Scientist: How does a nanobody hold on to a surface where greasy side chains lie among acidic ones? Covering the first is favorable, but taking water away from the second has a cost. That is the problem at this site on a response regulatory domain-containing protein from Rhizobiaceae.

The target sequence is: MPETKTILVLEDDGLLAMDMEDFLLDEGYAVLGPFSTITRALEALGKAAVDFAIVDLNLNGLFSFPVIDALQERGIPLIVCSGYAELPEIKARLSGLPLLPKPWNAARLSSLIETVFINGTQAS

The starting nanobody is: QLQLVESGGGLVQAGGSMRLSCAASRNIDIYYMGWHRQAPGKQRELVAKIGRRRTAYADSVKGRFTISRDNTKNTVYLQMNSLKVEDTAVYYCAAWDSRTGELYWGQGTQVTVSS

Folding the sequences together gives this model.
């Protein structure tokens, strides 16, 4: 049987989160979340297998680096959502990570998923 | 550009009910719609949302509030029952267009729950 890939979603805006969840389900993914807080996302990551992640950078004034770092340590491919010009040290932490500008749209998200999750995972 | 106009707010006693309306300037079939609220000194928070096929609610209002939409009238509703003083806030209607990435807001309507 083909294995359904699970995407962890961390997004604090509820309308954007519902839209993203619907889009990912329509594309054939399972969704873990959407979570609105770092704490809930980390708890879920510790309990479930996650193939990919889409993570909002700024959650109500808190940067999601604890989740980003945990995903990178586990080698889970991720896309970071950012709608904000960041301080230089924040930009350095984001260097090399795939970024999705907010507000996102379906075409832009689809393109990044193909590049980052599909093409980036086929090499091995 | 989509315009959203809320109505139905006002003063209500705790334990009472109130229904808010959000009239849209055009067809809302394709939008994710939501009600948000902002109490004095607090951040705006999502209360209820309705997409193409499902609804969802904040934990603080589950079982008391119901979101619905009438696409033929381009209107979204929030039925609020068993109101509490803590529900006092300005309530905003919002619409999200996933095709363009645009988020629209109404002007807000005040809801005041007196003890």
């Amino acid at each position: 049987m083909p294995e359904t890939k699970t995407i962890l979603v961390l997004e604090d805006d509820g309308l954007l989160a519902m839209d993203m969840e619907d889009f990912l389900l329509d594309e054939g993914y399972a969704v873990l979340g959407p979570f609105s807080t770092i704490t809930r996302a980390l708890e879920a990551l510790g309990k479930a297998a996650v193939d990919f992640a889409i993570v909002d950078l700024n959650l109500n004034g808190l940067f999601s680096f604890p989740v980003i770092d945990a995903l990178q340590e586990r080698g889970i491919p991720l896309i970071v959502c950012s709608g904000y010009a960041e301080l230089p040290e924040i930009k350095a932490r984001l260097s090399g990570l795939p970024l999705l500008p907010k507000p996102w749209n379906a075409a832009r998200l689809s393109s990044l998923i193909e590049t980052v999750f599909i093409n980036g995972t086929q090499a091995s | 550009q989509l315009q959203l106009v809320e109505s139905g707010g006002g003063l209500v006693q705790a334990g009472g009910s109130m229904r808010l309306s959000c009239a849209a300037s055009r067809n809302i079939d394709i939008y994710y719609m939501g009600w948000h609220r902002q109490a004095p000194g607090k951040q705006r928070e999502l209360v209820a949302k309705i997409g193409r096929r499902r609804t969802a609610y904040a934990d603080s209002v589950k079982g008391r509030f119901t979101i619905s939409r009438d696409n033929t009238k381009n209107t979204v509703y929030l039925q609020m029952n068993s109101l509490k003083v803590e529900d006092t806030a300005v309530y905003y209607c919002a619409a999200w267009d996933s095709r363009t990435g645009e988020l629209y807001w109404g002007q807000g309507t005040q809801v005041t729950v007196s003890s």

Colleague: The site is largely helical, with the target's Leu15, Leu16 and Met18 beside its Asp19, Glu21, Asp22 and Asp26. Every structure and binding outcome here is computed, not measured. Numbering runs sequentially along each chain, without an antibody scheme.

Scientist: Would mutating the binder's Trp96 to Leu, in CDR3, strengthen its grip on the target?

Colleague: No, the predicted grip weakens. Trp96 lies against the target's Leu15, Leu16, Asp19, Pro103 and Trp104, and hydrogen bonds to Asp19. Leucine is smaller and cannot make that bond, which may explain the loss, but the variant has no reliable pose to inspect. The starting design stays.

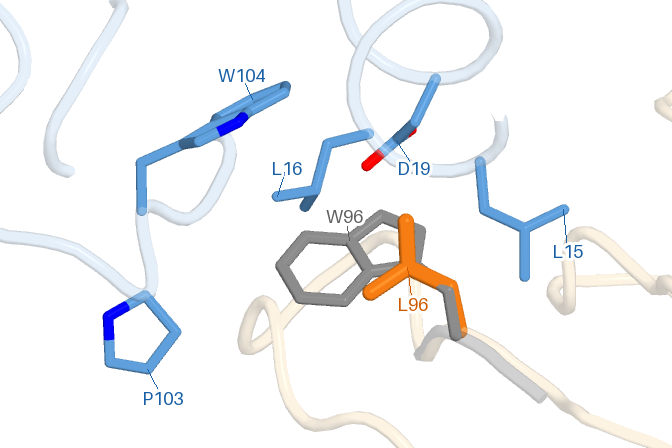
Trp96 to Leu, with the old side chain gray, the new one orange, and the target's Leu15, Leu16, Asp19, Pro103 and Trp104 blue. Dashes in these pictures mark polar contacts in a single prediction; the description keeps to bonds found in a majority of the models.

Scientist: Assess whether Gly101 to Arg, also in CDR3, damages binding.

Colleague: It doesn't; predicted binding improves greatly. Glycine only grazes the target's Pro103, Trp104 and Asn105. Arginine rests on Pro103 and Trp104, hydrogen bonds to the Trp104 backbone and forms a salt bridge with the target's Asp19. Its long stem and charged tip seem to serve both the loop and the helix. This becomes the best design so far.

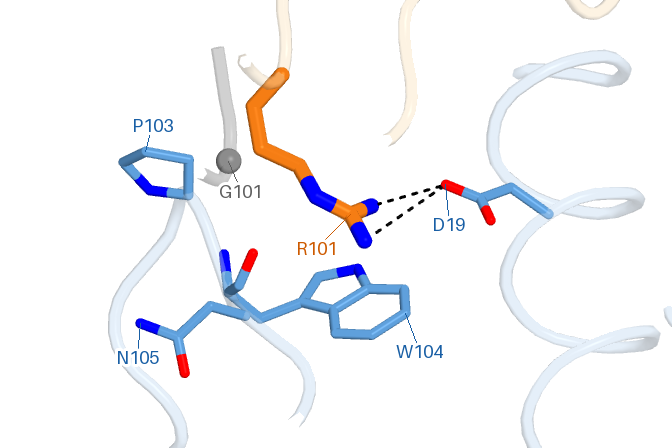
Gly101 to Arg, with the target's Asp19, Pro103, Trp104 and Asn105.

Scientist: What is your verdict on Ser98 to Glu in the same binder loop: a help, a hindrance, or neither?

Colleague: A hindrance, by prediction. Serine makes only glancing contact with the target's Asp19, and glutamate puts a negative charge close to that acid. Repulsion is the likely cause, and Ser98 stays.

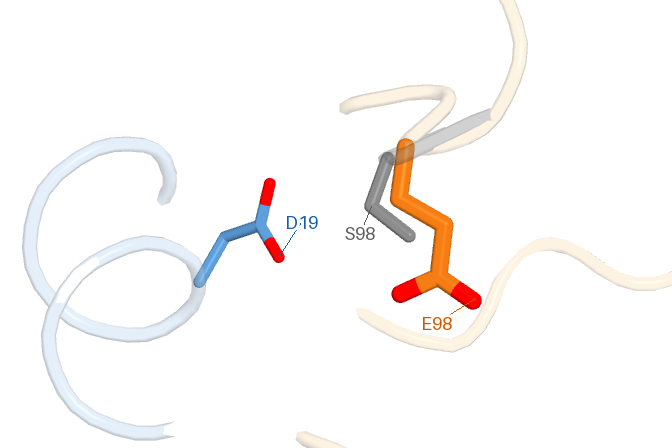
Ser98 to Glu, with the target's Asp19.

Scientist: Would Arg53 to Lys, in CDR2, tighten the binder's hold?

Colleague: No, predicted binding stays roughly where it was. Arginine forms salt bridges with the target's Asp22 and Asp26, while lysine finds no lasting partner. Those bridges apparently add little, perhaps because neighboring binder arginines already face the acidic patch. Arg53 is kept.

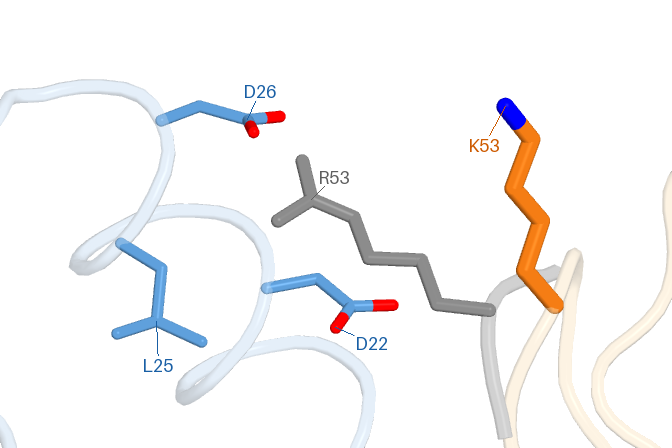
Arg53 to Lys, with the target's Asp22, Leu25 and Asp26.

Scientist: Assess whether Ala56 to Met, also in CDR2, harms binding.

Colleague: It does; modelled binding suffers. Alanine just reaches the target's Met18, and methionine packs against it, while the binder's framework residue Leu46 loses contact with the target's Gly14. These contacts don't clearly explain the decline. The mutation is dropped.

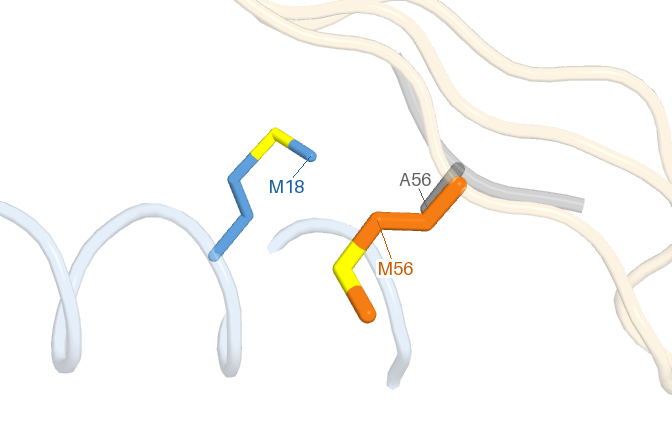
Ala56 to Met, with the target's Met18.

Scientist: Is Gly34 to Tyr, in CDR1, a help, a hindrance, or neither?

Colleague: A large hindrance in the predictions. Gly34 sits at the edge of contact with the target's Leu15, and the tyrosine variant cannot be placed with confidence. A bulky ring may not fit there, though that is only an inference. Glycine stays.

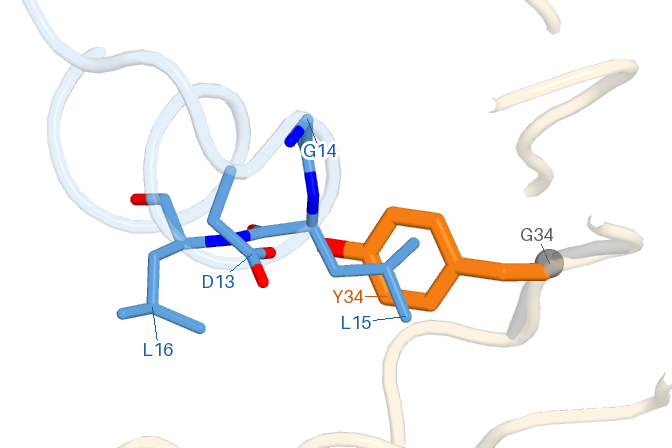
Gly34 to Tyr, laid onto the earlier design's pose, with the target's Asp13, Gly14, Leu15 and Leu16.

Scientist: Would Trp96 to Phe strengthen the binder's grip?

Colleague: No, it sharply weakens the predicted grip. Phenylalanine still lies against the target's Leu15, Leu16 and Asp19, but the hydrogen bond to Asp19 is gone, and the binder's Tyr32 loses contact with Leu15. Covering a carboxylate without offering it a partner is probably costly. The best design so far keeps tryptophan.

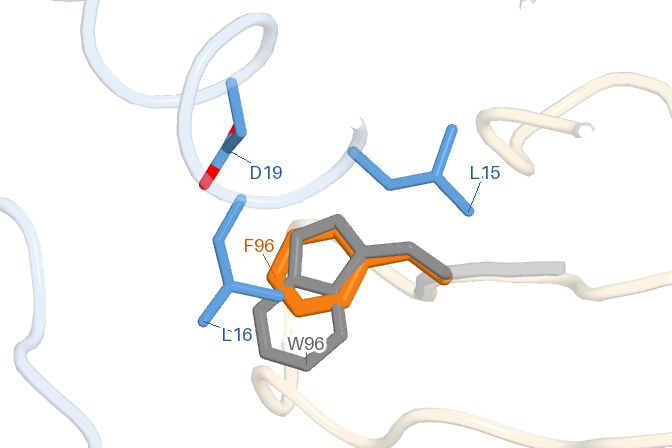
Trp96 to Phe, with the target's Leu15, Leu16 and Asp19.

Scientist: Assess whether Ala56 to Arg, back in CDR2, damages binding.

Colleague: It doesn't; computed binding is stable. Arginine packs against the target's Met18, which alanine hardly reaches, and forms a salt bridge with its Glu21. The binder's Lys49 gains contact with the target's Leu15, while its Leu46 again leaves the target's Gly14. Given the methionine trial, the bridge may offset some cost of a long side chain here. Ala56 remains.

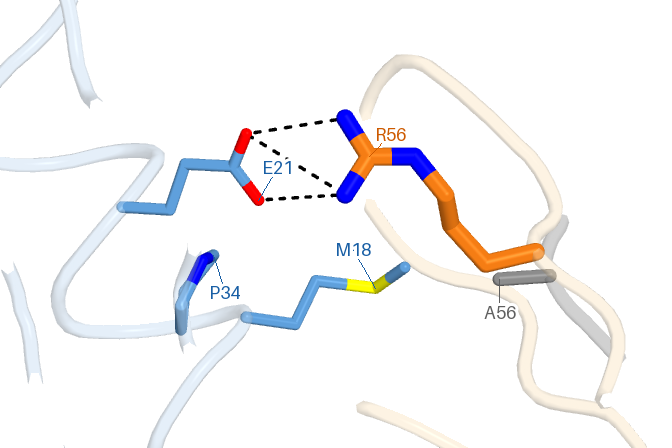
Ala56 to Arg, with the target's Met18, Glu21 and Pro34.

Scientist: And your verdict on Gly34 to Val in CDR1: help, hindrance, or neither?

Colleague: Neither, really, as modelled. Valine turns a marginal contact with the target's Leu15 into real packing. The binder's Lys49 also reaches Leu15, and its Arg53 gains the target's Leu25 and a hydrogen bond to the Asp22 backbone. In exchange, the target's Asp22 loses packing from the binder's Tyr32, and its Gly14 loses both packing from the binder's Leu46 and a backbone hydrogen bond from Lys49. The gains and losses seem to cancel, and Gly34 is retained.

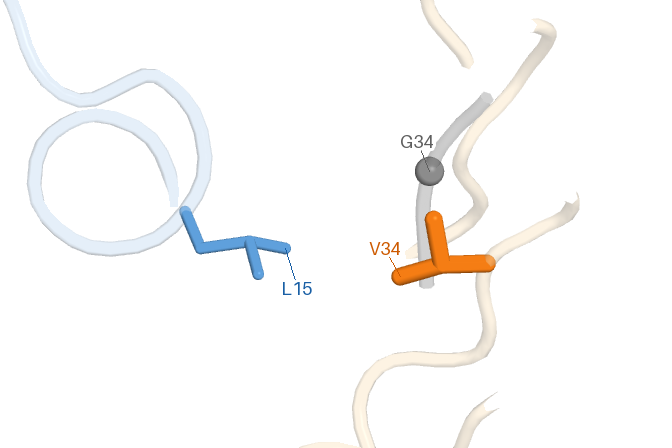
Gly34 to Val, with the target's Leu15.

Scientist: Would Tyr32 to Asn, also in CDR1, strengthen the grip?

Colleague: No, the expected grip is far weaker. Tyrosine spans the target's Leu15, Met18, Asp19 and Asp22, and hydrogen bonds to Asp22. The asparagine variant gives no trustworthy pose, but so short a side chain presumably cannot cover that stretch of helix. Tyr32 stays.

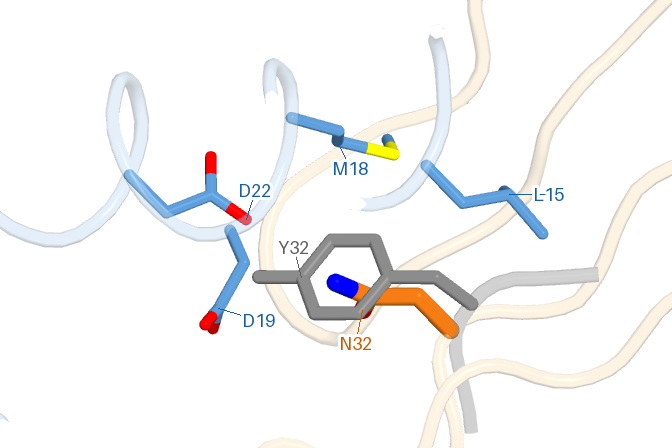
Tyr32 to Asn, with the target's Leu15, Met18, Asp19 and Asp22.

Scientist: Assess whether Lys49 to Leu, in CDR2, damages binding.

Colleague: It doesn't; binding is predicted to improve. Lysine touches the target's Gly14 and Met18 and hydrogen bonds to the Gly14 backbone. Leucine gives up that bond and nestles against Gly14, Leu15 and Met18, a nonpolar patch that plausibly prefers hydrocarbon to a charge. Elsewhere, the binder's Arg53 gains the target's Leu25, its Tyr32 and Leu46 lose the target's Leu15 and Gly14 respectively, and its Arg54 loses a salt bridge to the target's Asp22. Leu49 joins Arg101 in the best design so far.

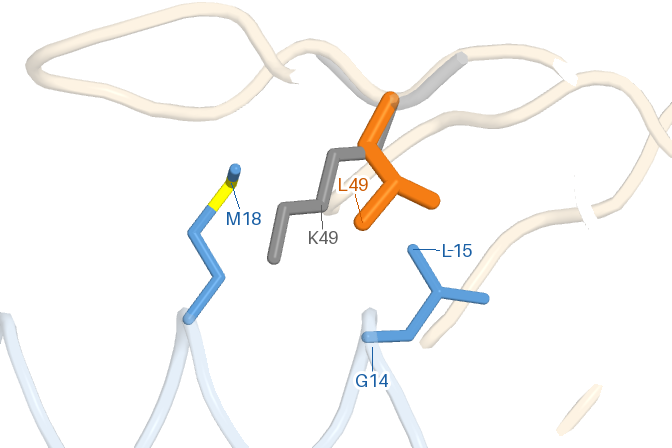
Lys49 to Leu, with the target's Gly14, Leu15 and Met18.

Scientist: Is reverting the binder's Arg101 to Gly a help, a hindrance, or neither?

Colleague: A major predicted hindrance. In this design arginine rests on the target's Pro103 and Trp104, which glycine only skims. The binder's Arg52 and Arg53 also lose their packing on the target's Asp22 and Leu25. Its Trp96 picks up the two loop residues and its Arg54 regains the Asp22 bridge, but apparently neither compensates. Arg101 shows no salt bridge going into this trial, so its value probably extends beyond charge pairing. It stays.

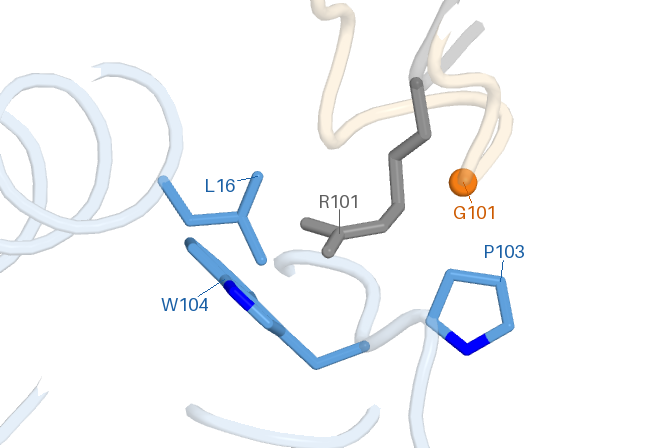
Arg101 to Gly, with the target's Leu16, Pro103 and Trp104.

Scientist: Would Leu49 to Thr give the binder a firmer hold?

Colleague: No, the modelled hold loosens. Threonine keeps the target's Leu15 and Met18 but loses Gly14. The binder's Arg54 gains packing on the target's Glu21, and its Asp59 forms a salt bridge with the target's Arg40. Even so, the smaller, more polar residue seems to fill the patch less well, and Leu49 is kept.

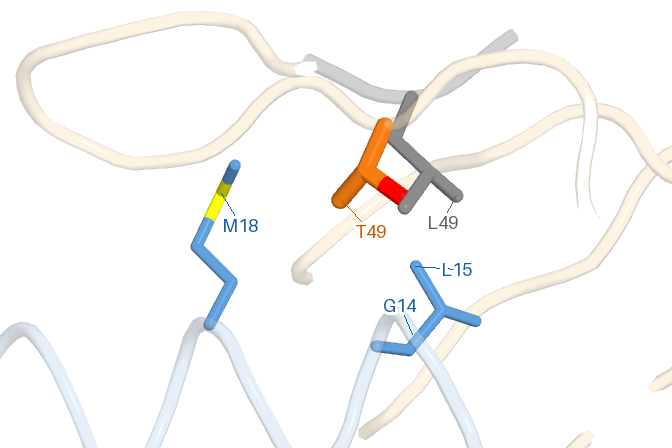
Leu49 to Thr, with the target's Gly14, Leu15 and Met18.

Scientist: Assess whether Trp96 to Glu, in CDR3, harms binding.

Colleague: It does; predicted binding suffers badly. Tryptophan covers the target's Leu15, Leu16 and Asp19 and hydrogen bonds to the last. Glutamate packs only against Leu15 and brings its negative charge near Asp19. The binder's Tyr32 gains Leu15 and a hydrogen bond to Asp19, but loses its packing on the target's Asp22. Repulsion and lost coverage probably both contribute, and the mutation is dropped.

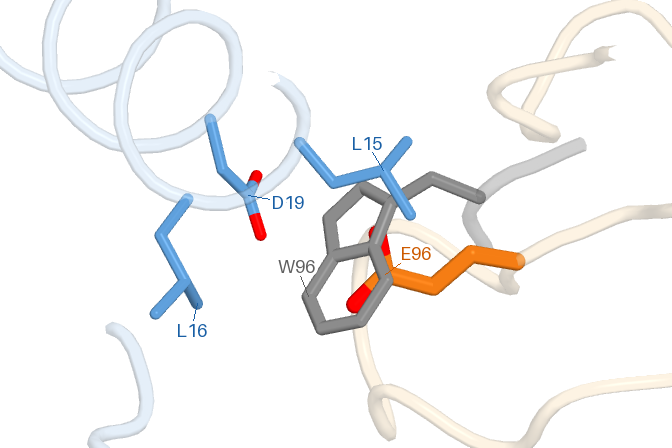
Trp96 to Glu, with the target's Leu15, Leu16 and Asp19.

Scientist: What is your verdict on the binder's Trp96 to Arg: a help, a hindrance, or neither?

Colleague: A help, the predictions say. Arginine gives up tryptophan's contacts with the target's Asp19, but still lies along Leu15 and Leu16 and forms a salt bridge with the target's Asp13. The binder's Arg101 also gains Leu16. Taken with leucine, phenylalanine and glutamate, this suggests that the position needs both nonpolar packing and a hydrogen bond donor for a nearby acid. Arg96 enters the best design so far.

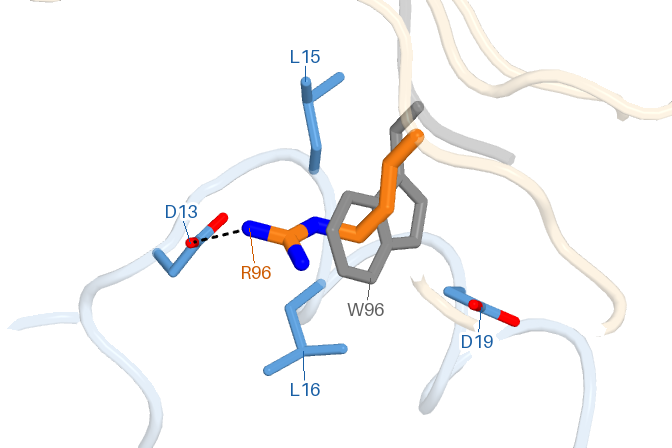
Trp96 to Arg, with the target's Asp13, Leu15, Leu16 and Asp19.

Scientist: Would mutating the binder's Leu103 to Tyr, in CDR3, strengthen the grip?

Colleague: No, the computed grip is much weaker. Leucine only brushes the target's Leu15, whereas tyrosine presses on its Asp13, Leu15 and Leu16 and hydrogen bonds to Asp13. However, the binder's Arg96 switches its salt bridge from the target's Asp13 to Asp19, and its Arg101 loses the target's Leu16. Tyrosine seems to gain its contacts by displacing more valuable ones, so Leu103 stays.

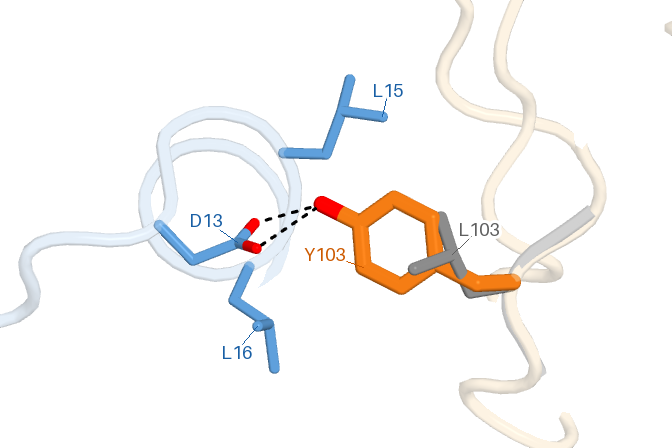
Leu103 to Tyr, with the target's Asp13, Leu15 and Leu16.

Scientist: Which design ranks best overall?

Colleague: The one carrying Lys49 to Leu, Trp96 to Arg and Gly101 to Arg. It is predicted to bind far better than the start, and its interface is modelled with confidence.

Its sequence is: QLQLVESGGGLVQAGGSMRLSCAASRNIDIYYMGWHRQAPGKQRELVALIGRRRTAYADSVKGRFTISRDNTKNTVYLQMNSLKVEDTAVYYCAARDSRTRELYWGQGTQVTVSS

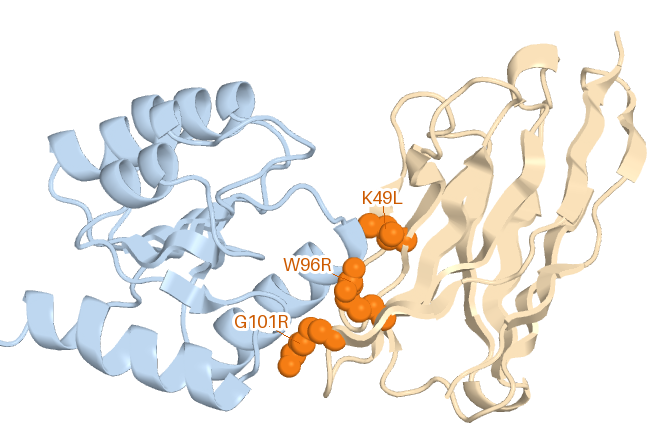
The whole final complex, with the target pale blue, the binder pale orange, and side chains that differ from the start as orange spheres.

Scientist: So what does this target want from a binder?

Colleague: The predictions favor side chains that cover nonpolar surface while giving the adjoining acids a partner. In CDR3, Arg96 lies on the target's Leu15 and Leu16 and pairs with Asp13, while Arg101 lies on the target's Leu16, Pro103 and Trp104 and pairs with Asp19. In CDR1, Tyr32 spans the helix and hydrogen bonds to the target's Asp22. At binder position 49, over the target's Gly14, Leu15 and Met18, nonpolar leucine is favored over lysine or threonine. The binder's Arg52, Arg53 and Arg54 meet the target's Glu21, Asp22 and Asp26, although lysine does about as well at 53.

The predictions disfavor acidic residues at binder positions 96 and 98, near the target's Asp19, as well as purely nonpolar ones at 96 and short ones at 32 or 101. They also caution against adding bulk just to touch more surface: tyrosine at binder position 34 or 103 and methionine at 56 all lower predicted binding.